# A nanobody against a Streptomyces condensation domain-containing protein

The target was a condensation domain-containing protein from Streptomyces, and the sequence used may represent just one domain of it. Its binding site consisted mostly of loops, with some helix and a little strand.

Target sequence: MADPRGGDHQAQARYFAPLAVLDGEVLTGRQEELAQAVLEAVLLAGLRPYNAEAAADGEETGVGLTPSPGNNSALRVVWQQDAAATAHLPTDLCHAQQAAMHQALRTILAAHRFWIEDGPLGEAPLVLGRTRPGP

Starting nanobody (VHH): QWQLVESGGGLVQAGGSLRLSCTASGFTVSENDIAWYRQTAGNEREWVAFIDTDGDTDYAKSVKGRFTISRDNAKNTVYLQMNSLKPEDTAVYYCATAKLFPETITMKVYWGQGTPVTVSS

Predicted starting complex, target first:
């Protein structure tokens, strides 16, 4: 039986992978593969990828990706909140929301069997790889 | 309690070979995915290879065809055979594994201390 997750979410992950990369950064081939896997897991969890093309008005929010400066095979997975999307919120609330989303992302990605480097739960997770699919 | 210890690094001339070892304690290499990473003089760490519990392997493009990862379950050890070495292979090589803690759905990556490899021209 065909896996409906593989058809819809896999295609969506390929579509969003270049759009979710923050600040015009360039990913290596290994990072591009990891980006698609991460975004597929994010979409399966019901979270939306950041879309840099939709961000022109500064109102976009979603799961963004940046390359790791210390590891050219790893990705930082960021809950990106553009300034206009949060302009009406106090700074402490914006930080609390982002920290909560980073904790959720860490848990979701660990459940999908991604390797995640140790770090504070509220910081954007550093995803090192995925050696095999989850159950 | 989970530990990884690398060995086998050293100085070798370009075109030469080395075999690195990664010996595990506290867990079995047959039941866990094991990966090799390396960290170059530029301080970037990069993935090199992995072997999963089924014995399937994969390699970074820069080493495919030259490096081979394997394991010896009786010695609880994973190897990285490095052939046709180039100066750009100069790095500290680390093995790593990850443990999923199912009670809290958290992941911890365990790193060895590293073994230095220098490839001279």
């Amino acid at each position: 039986m065909a896996d409906p997750r593989g058809g819809d979410h896999q295609a969506q992950a390929r579509y969003f992978a270049p759009l979710a990369v923050l600040d015009g950064e360039v990913l290596t081939g290994r990072q591009e593969e990891l980006a698609q896997a991460v975004l597929e897991a994010v979409l399966l969890a019901g979270l939306r990828p950041y879309n840099a093309e939709a961000a022109a008005d500064g109102e976009e929010t979603g799961v963004g990706l940046t390359p790791s400066p210390g590891n050219n095979s790893a990705l930082r997975v960021v809950w990106q909140q553009d300034a206009a999307a949060t302009a009406h919120l106090p700074t402490d609330l914006c930080h609390a929301q982002q920290a909560a989303m980073h904790q959720a992302l860490r848990t979701i990605l660990a459940a999908h069997r991604f390797w995640i480097e140790d770090g504070p739960l509220g910081e954007a997770p550093l995803v090192l790889g995925r050696t095999r699919p989850g159950p | 309690q989970w530990q990884l210890v690398e060995s086998g690094g050293g100085l070798v001339q370009a075109g030469g070979s080395l075999r690195l070892s990664c010996t595990a304690s506290g867990f079995t290499v047959s039941e866990n995915d094991i990966a090799w990473y390396r960290q170059t003089a530029g301080n970037e760490r990069e993935w090199v290879a992995f072997i999963d519990t089924d014995g399937d392997t994969d390699y970074a493009k820069s080493v495919k065809g030259r490096f081979t990862i394997s394991r010896d379950n009786a010695k609880n050890t994973v190897y990285l055979q490095m052939n046709s070495l180039k100066p750009e292979d100069t790095a500290v090589y680390y093995c790593a594994t990850a443990k999923l803690f199912p009670e809290t759905i958290t992941m911890k990556v365990y790193w060895g201390q590293g073994t230095p490899v220098t490839v001279s021209s």

All structures and binding effects described here were computed predictions, with none measured at the bench. Numbering runs sequentially along each chain and follows no antibody scheme.

In the starting model, the binder's CDR3 lay against target Thr107, Ala111, Arg113, Trp115 and Leu128. CDR1 and CDR2 met target Thr131 and Arg132, while the framework reached target Arg30 and the loop from Gly70 to Ser73. Each candidate was built on the best design so far, called the reference, and compared with it.

## CDR3 and the surface around target Trp115

In silico, p.Met107Ile left affinity for the target about where it was. Binder Met107 had rested against target Arg113, whereas isoleucine touched Ala110, Trp115 and Ile116. One hydrophobic contact surface seemed to be worth about as much as the other, and the starting design remained the reference.

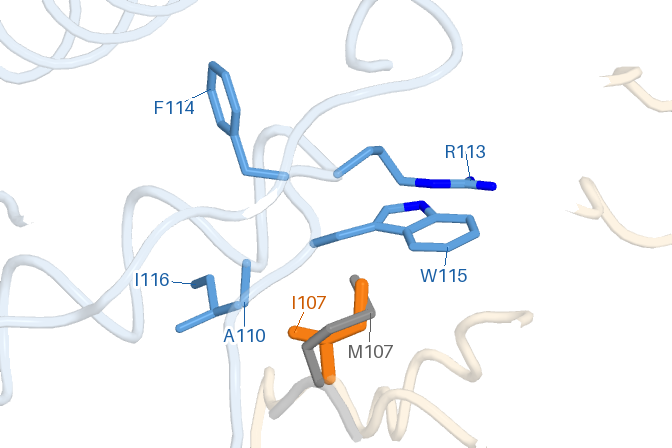
The p.Met107Ile mutation, with the old side chain in gray, the new one in orange, and target residues including Ala110, Arg113 and Trp115 in blue. Here and below, any dashes link polar atoms that lie close in one sampled model; the description keeps to bonds found in a majority of the models.

With p.Ala98Trp on the binder, predicted binding fell far below the reference. The methyl group of binder Ala98 had sat against target Trp115, and with tryptophan there the nanobody could no longer be placed reliably. The likely explanation was too little room for an indole ring, and alanine was kept.

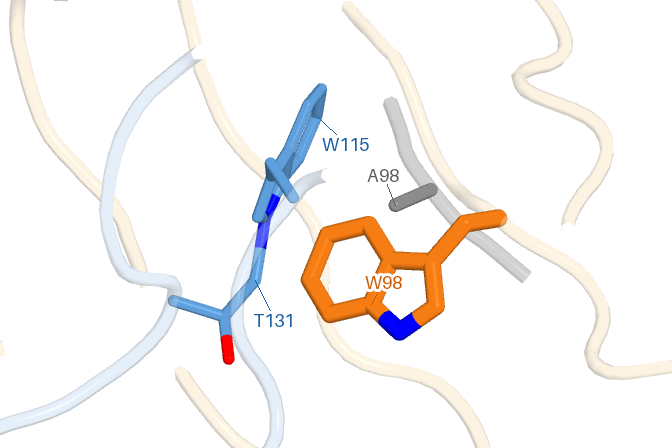
The p.Ala98Trp mutation beside target Trp115 and Thr131.

Introducing p.Leu100Tyr into the reference improved its modelled grip on the target. Binder Leu100 had contacted only target Arg113; tyrosine kept that contact and extended to the helical Ala110 and Ala111. Binder Met107 also reached target Ala110, although binder Asp33 lost its hydrogen bond to target Thr131. An aromatic ring can cover alanine methyls and lie along an arginine side chain, which plausibly accounted for the gain. This candidate became the reference.

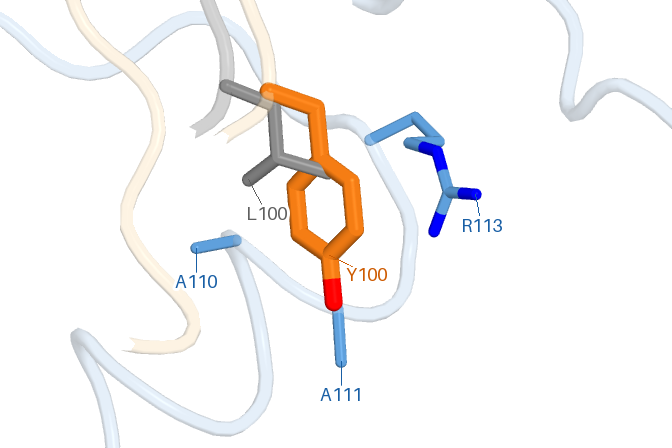
The p.Leu100Tyr mutation with target Ala110, Ala111 and Arg113.

## The CDR2 edge near target Arg132

As for p.Asp54Gly, predicted binding stayed put. Neither aspartate nor glycine at binder position 54 held a lasting contact with the target. Elsewhere, binder Arg45 lost a salt bridge to target Glu117, and the backbone of binder Trp47 lost its hydrogen bond to target Ser73, without evident cost. The mutation was not carried forward.

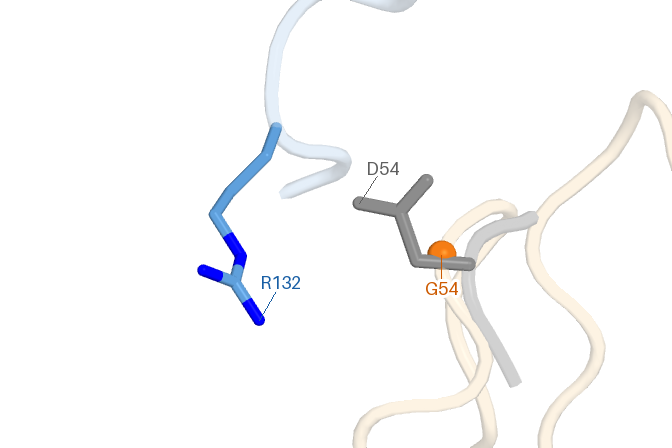
The p.Asp54Gly mutation and target Arg132.

For p.Asp54Glu, computed binding was essentially unchanged relative to the reference. The longer acid found no stable partner either. Binder Trp47 came against target Ser73, while binder Asp56 lost its salt bridge to target Arg132. Position 54 appeared to contribute little in this setting, and it remained aspartate.

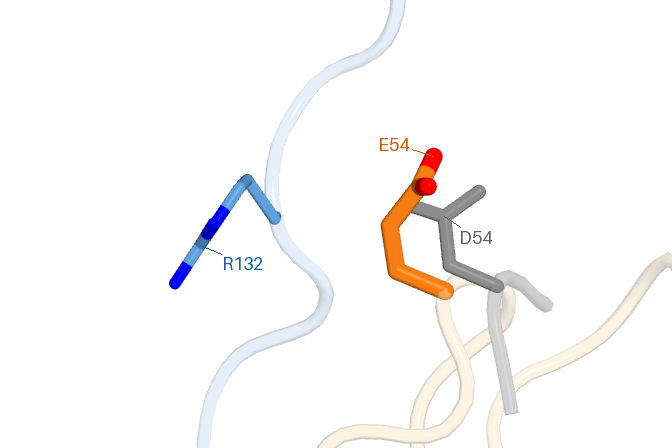
The p.Asp54Glu mutation and target Arg132.

## The base of CDR3

In the model, p.Val109Gly sharply lowered affinity. Binder Val109 had nestled against target Trp115 and Leu128, and the glycine candidate gave no trustworthy arrangement of the complex. Glycine removes the branched hydrophobic side chain and frees the backbone, and either effect could have undermined this part of the interface. Valine stayed.

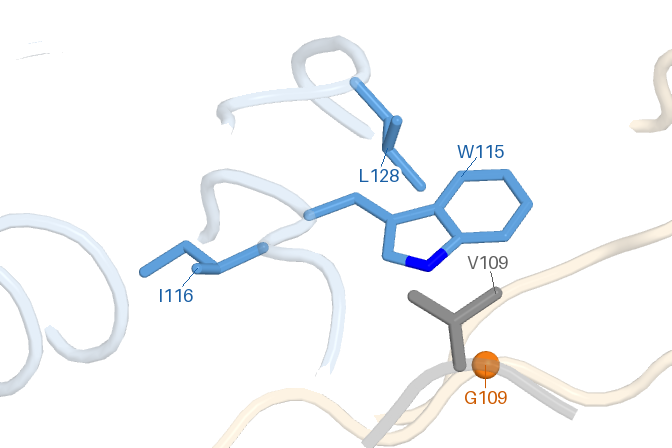
The p.Val109Gly mutation with target Trp115, Ile116 and Leu128.

## The acidic residues facing target Thr131 and Arg132

With p.Asp52Pro on the binder, predicted binding was level with the reference. Binder Asp52 had formed a salt bridge with target Arg132, whereas proline made no persistent contact. The bridge from binder Asp56 to that arginine also went, as did the backbone hydrogen bond from binder Trp47 to target Ser73. These charge pairs seemed to offer little net benefit, as is common where water competes for them. The reference stood.

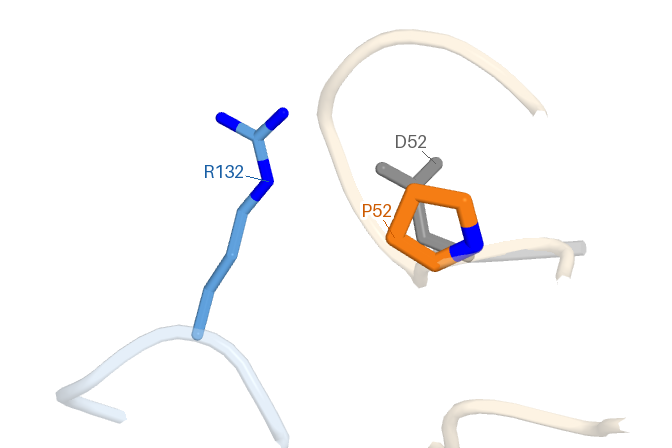
The p.Asp52Pro mutation and target Arg132.

Putting p.Asp56Leu into the reference left its computed hold on the target much the same. Binder Asp56 gave up its salt bridge to target Arg132, and leucine found nothing steady in exchange. This supported the idea that the bridge was dispensable, and the mutation was set aside.

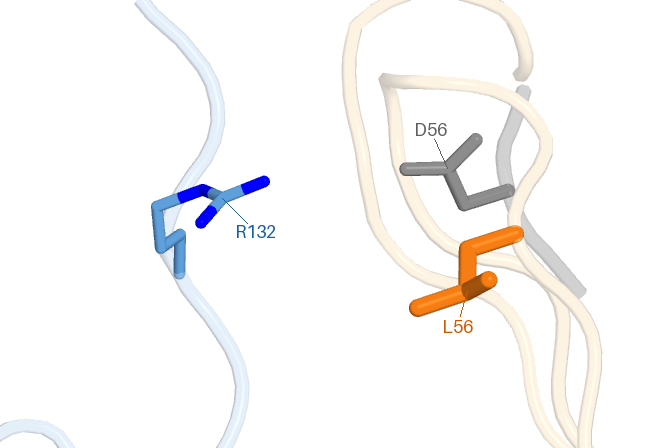
The p.Asp56Leu mutation and target Arg132.

In the case of p.Asp33Glu, predicted binding held steady. In this reference, binder Asp33 only grazed target Trp115, Thr131 and Arg132. Glutamate, longer by a methylene, leaned on Thr131 and hydrogen-bonded to the backbone of Arg132. The contacts did not explain why this closer engagement brought no benefit. Aspartate was retained.

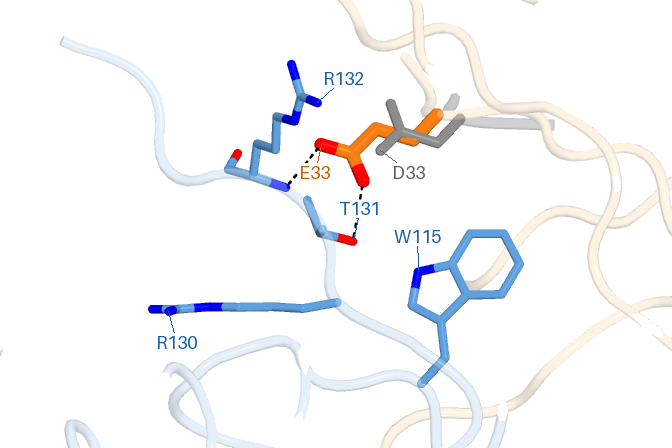
The p.Asp33Glu mutation with target Trp115, Arg130, Thr131 and Arg132.

## CDR3 along target Ala110 to Trp115

For p.Met107Thr, modelled binding remained comparable to the reference. Binder Met107 now lay across target Ala110, Arg113 and Phe114; threonine kept the Ala110 contact and hydrogen-bonded to the Phe114 backbone. Binder Glu44 gained contact with target Gly70, and binder Asp56 lost its bridge to target Arg132. The new polar bond may have offset the reduced packing, and methionine stayed.

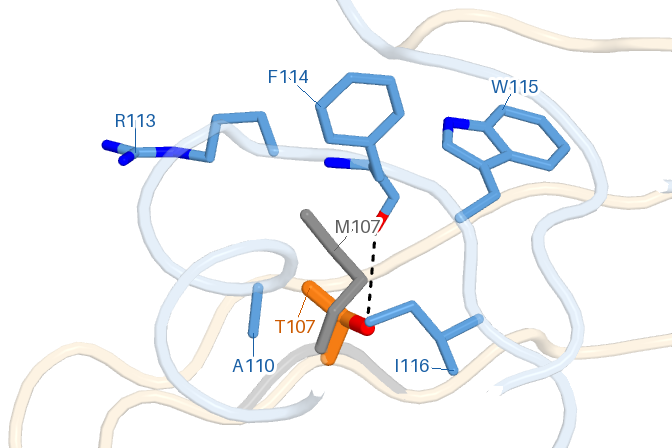
The p.Met107Thr mutation among target residues including Ala110, Arg113 and Phe114.

In silico, p.Ala98Phe lowered affinity. Phenylalanine still touched target Trp115, as alanine had, but the surrounding contacts shifted. Binder Phe50 met target Trp115 and binder Glu46 hydrogen-bonded to target Asn72. Meanwhile, binder Asp52 and Asp56 lost their bridges to target Arg132, and binder Met107 left target Ala110. Together with the larger penalty for tryptophan, this suggested a tight space in which bulk displaced neighbouring interactions. The candidate was dropped.

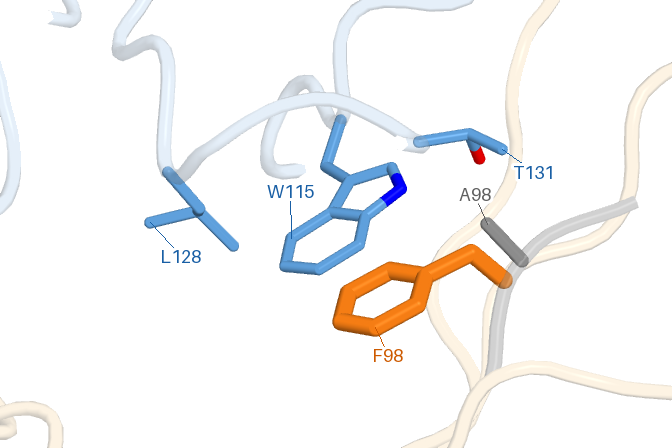
The p.Ala98Phe mutation with target Trp115, Leu128 and Thr131.

With p.Met107Ile on the binder, this time alongside Tyr100, predicted binding was again flat. Isoleucine kept the contacts with target Ala110 and Arg113 but not Phe114. Binder Trp47 gained a backbone hydrogen bond to target Asn72 and contact with Ser73, while binder Arg45 and Asp56 lost their respective bridges to target Glu117 and Arg132. Binder position 107 appeared to accept several medium or small side chains, and the reference was unchanged.

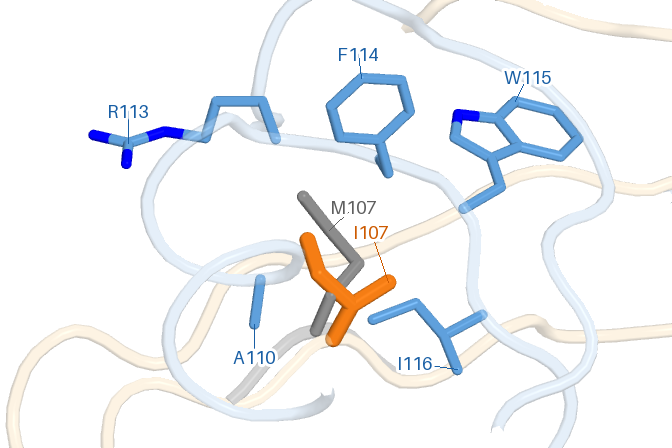
The p.Met107Ile mutation near target Ala110, Arg113, Phe114, Trp115 and Ile116.

## CDR1 and CDR2 at the target's Thr131 loop

Building p.Asp52Asn into the reference tightened its predicted grip. In place of the salt bridge, binder Asn52 lay against target Arg132 and hydrogen-bonded to the backbone of Thr131. Binder Asp33 gained a hydrogen bond to target Thr131 and a salt bridge to Arg132, and binder Phe50 settled against target Thr131. The bridges from binder Arg45 to target Glu117 and binder Asp56 to target Arg132 were lost.

Removing the charge was probably insufficient by itself, since proline had done that without benefit. Unlike aspartate or proline, asparagine has a side chain that can donate a hydrogen bond to a backbone carbonyl, and this may have seated the target loop more favorably. The candidate, carrying Asn52 and Tyr100, became the reference.

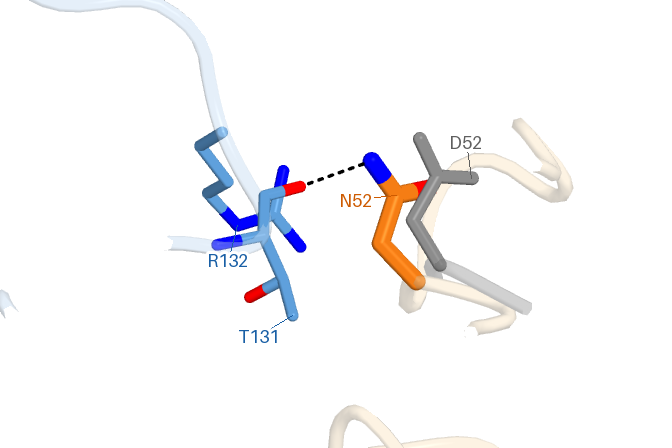
The p.Asp52Asn mutation with target Thr131 and Arg132.

When p.Asp33Glu was made in this reference, predicted binding went down. Binder Asp33 had been closely engaged with target Thr131 and salt-bridged to Arg132, whereas glutamate merely brushed those residues and Trp115. Binder Asn52 also lost its hydrogen bond to the target backbone. The same mutation had been neutral when Asp33 was loosely engaged, so the extra length apparently mattered once there was a close polar network to disturb. Aspartate stayed.

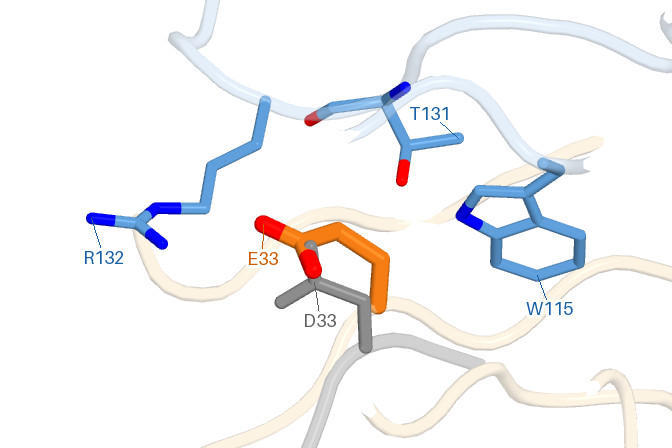
The p.Asp33Glu mutation beside target Trp115, Thr131 and Arg132.

## The surface spanning target Trp115, Leu128 and Thr131

For p.Val109Phe, computed binding deteriorated greatly relative to the reference. Binder Val109 had contacted target Trp115, and phenylalanine additionally reached Ile116, Glu117 and Leu128. However, binder Trp111 lost target Leu128, and binder Met107 traded target Ala110 for Trp115. The ring probably won its wider footprint by crowding its neighbours. With glycine also strongly disfavored, the position seemed to need an intermediate size, and valine was kept.

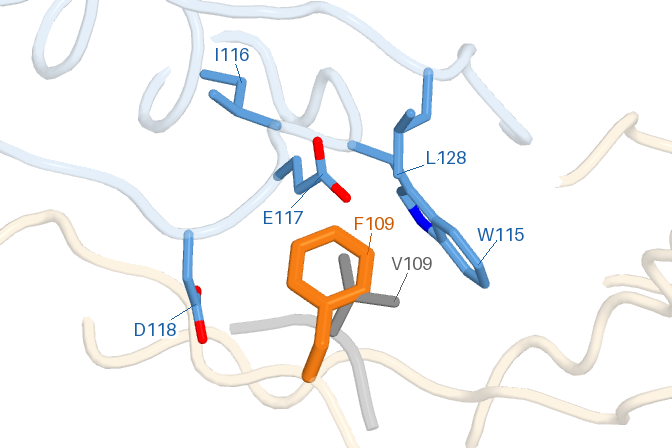
The p.Val109Phe mutation among target residues including Trp115, Ile116, Glu117 and Leu128.

In the model, p.Phe50Tyr did not appreciably alter affinity. Either ring at binder position 50 rested on target Thr131, and the added hydroxyl picked up no new interaction. The mutation was not adopted.

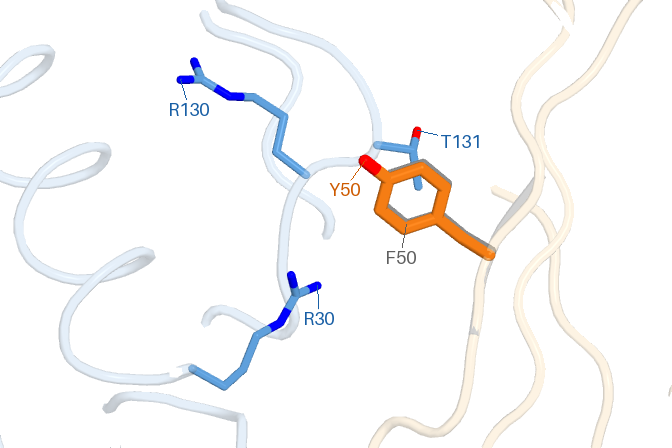
The p.Phe50Tyr mutation with target Arg30, Arg130 and Thr131.

## The interface as a whole

The best design was p.Asp52Asn/p.Leu100Tyr, which was predicted to bind far better than the starting nanobody and had a confidently modelled interface.

Final sequence: QWQLVESGGGLVQAGGSLRLSCTASGFTVSENDIAWYRQTAGNEREWVAFINTDGDTDYAKSVKGRFTISRDNAKNTVYLQMNSLKPEDTAVYYCATAKYFPETITMKVYWGQGTPVTVSS

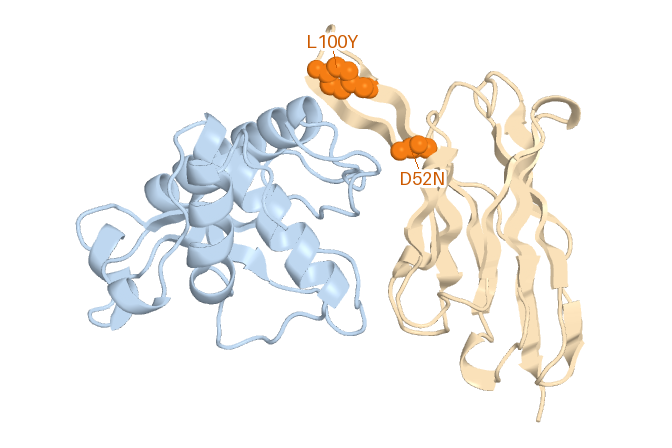
The whole final complex, with the target in pale blue, the binder in pale orange, and the side chains changed by p.Asp52Asn/p.Leu100Tyr as orange spheres.

The predictions favored a close hydrophobic fit around target Trp115, with a small alanine at binder position 98 and a compact, branched valine at 109. Over target Ala110, Ala111 and Arg113, they preferred the broad ring of tyrosine to leucine at binder position 100. At target Thr131 and Arg132, they favored short polar side chains: a neutral amide at binder position 52, paired with aspartate at 33.

Binder positions 50, 54, 56 and 107 tolerated the mutations tried, without improvement. Other binder contacts, including Trp47 on target Arg30, Ile105 on target Thr107 and Ala111, and Trp111 on target Leu128, were never mutated, so their importance remained open.

The changes to avoid, according to the predictions, were aromatic bulk at binder positions 98 and 109, glycine at 109, and a longer acid at 33 once Asn52 was present.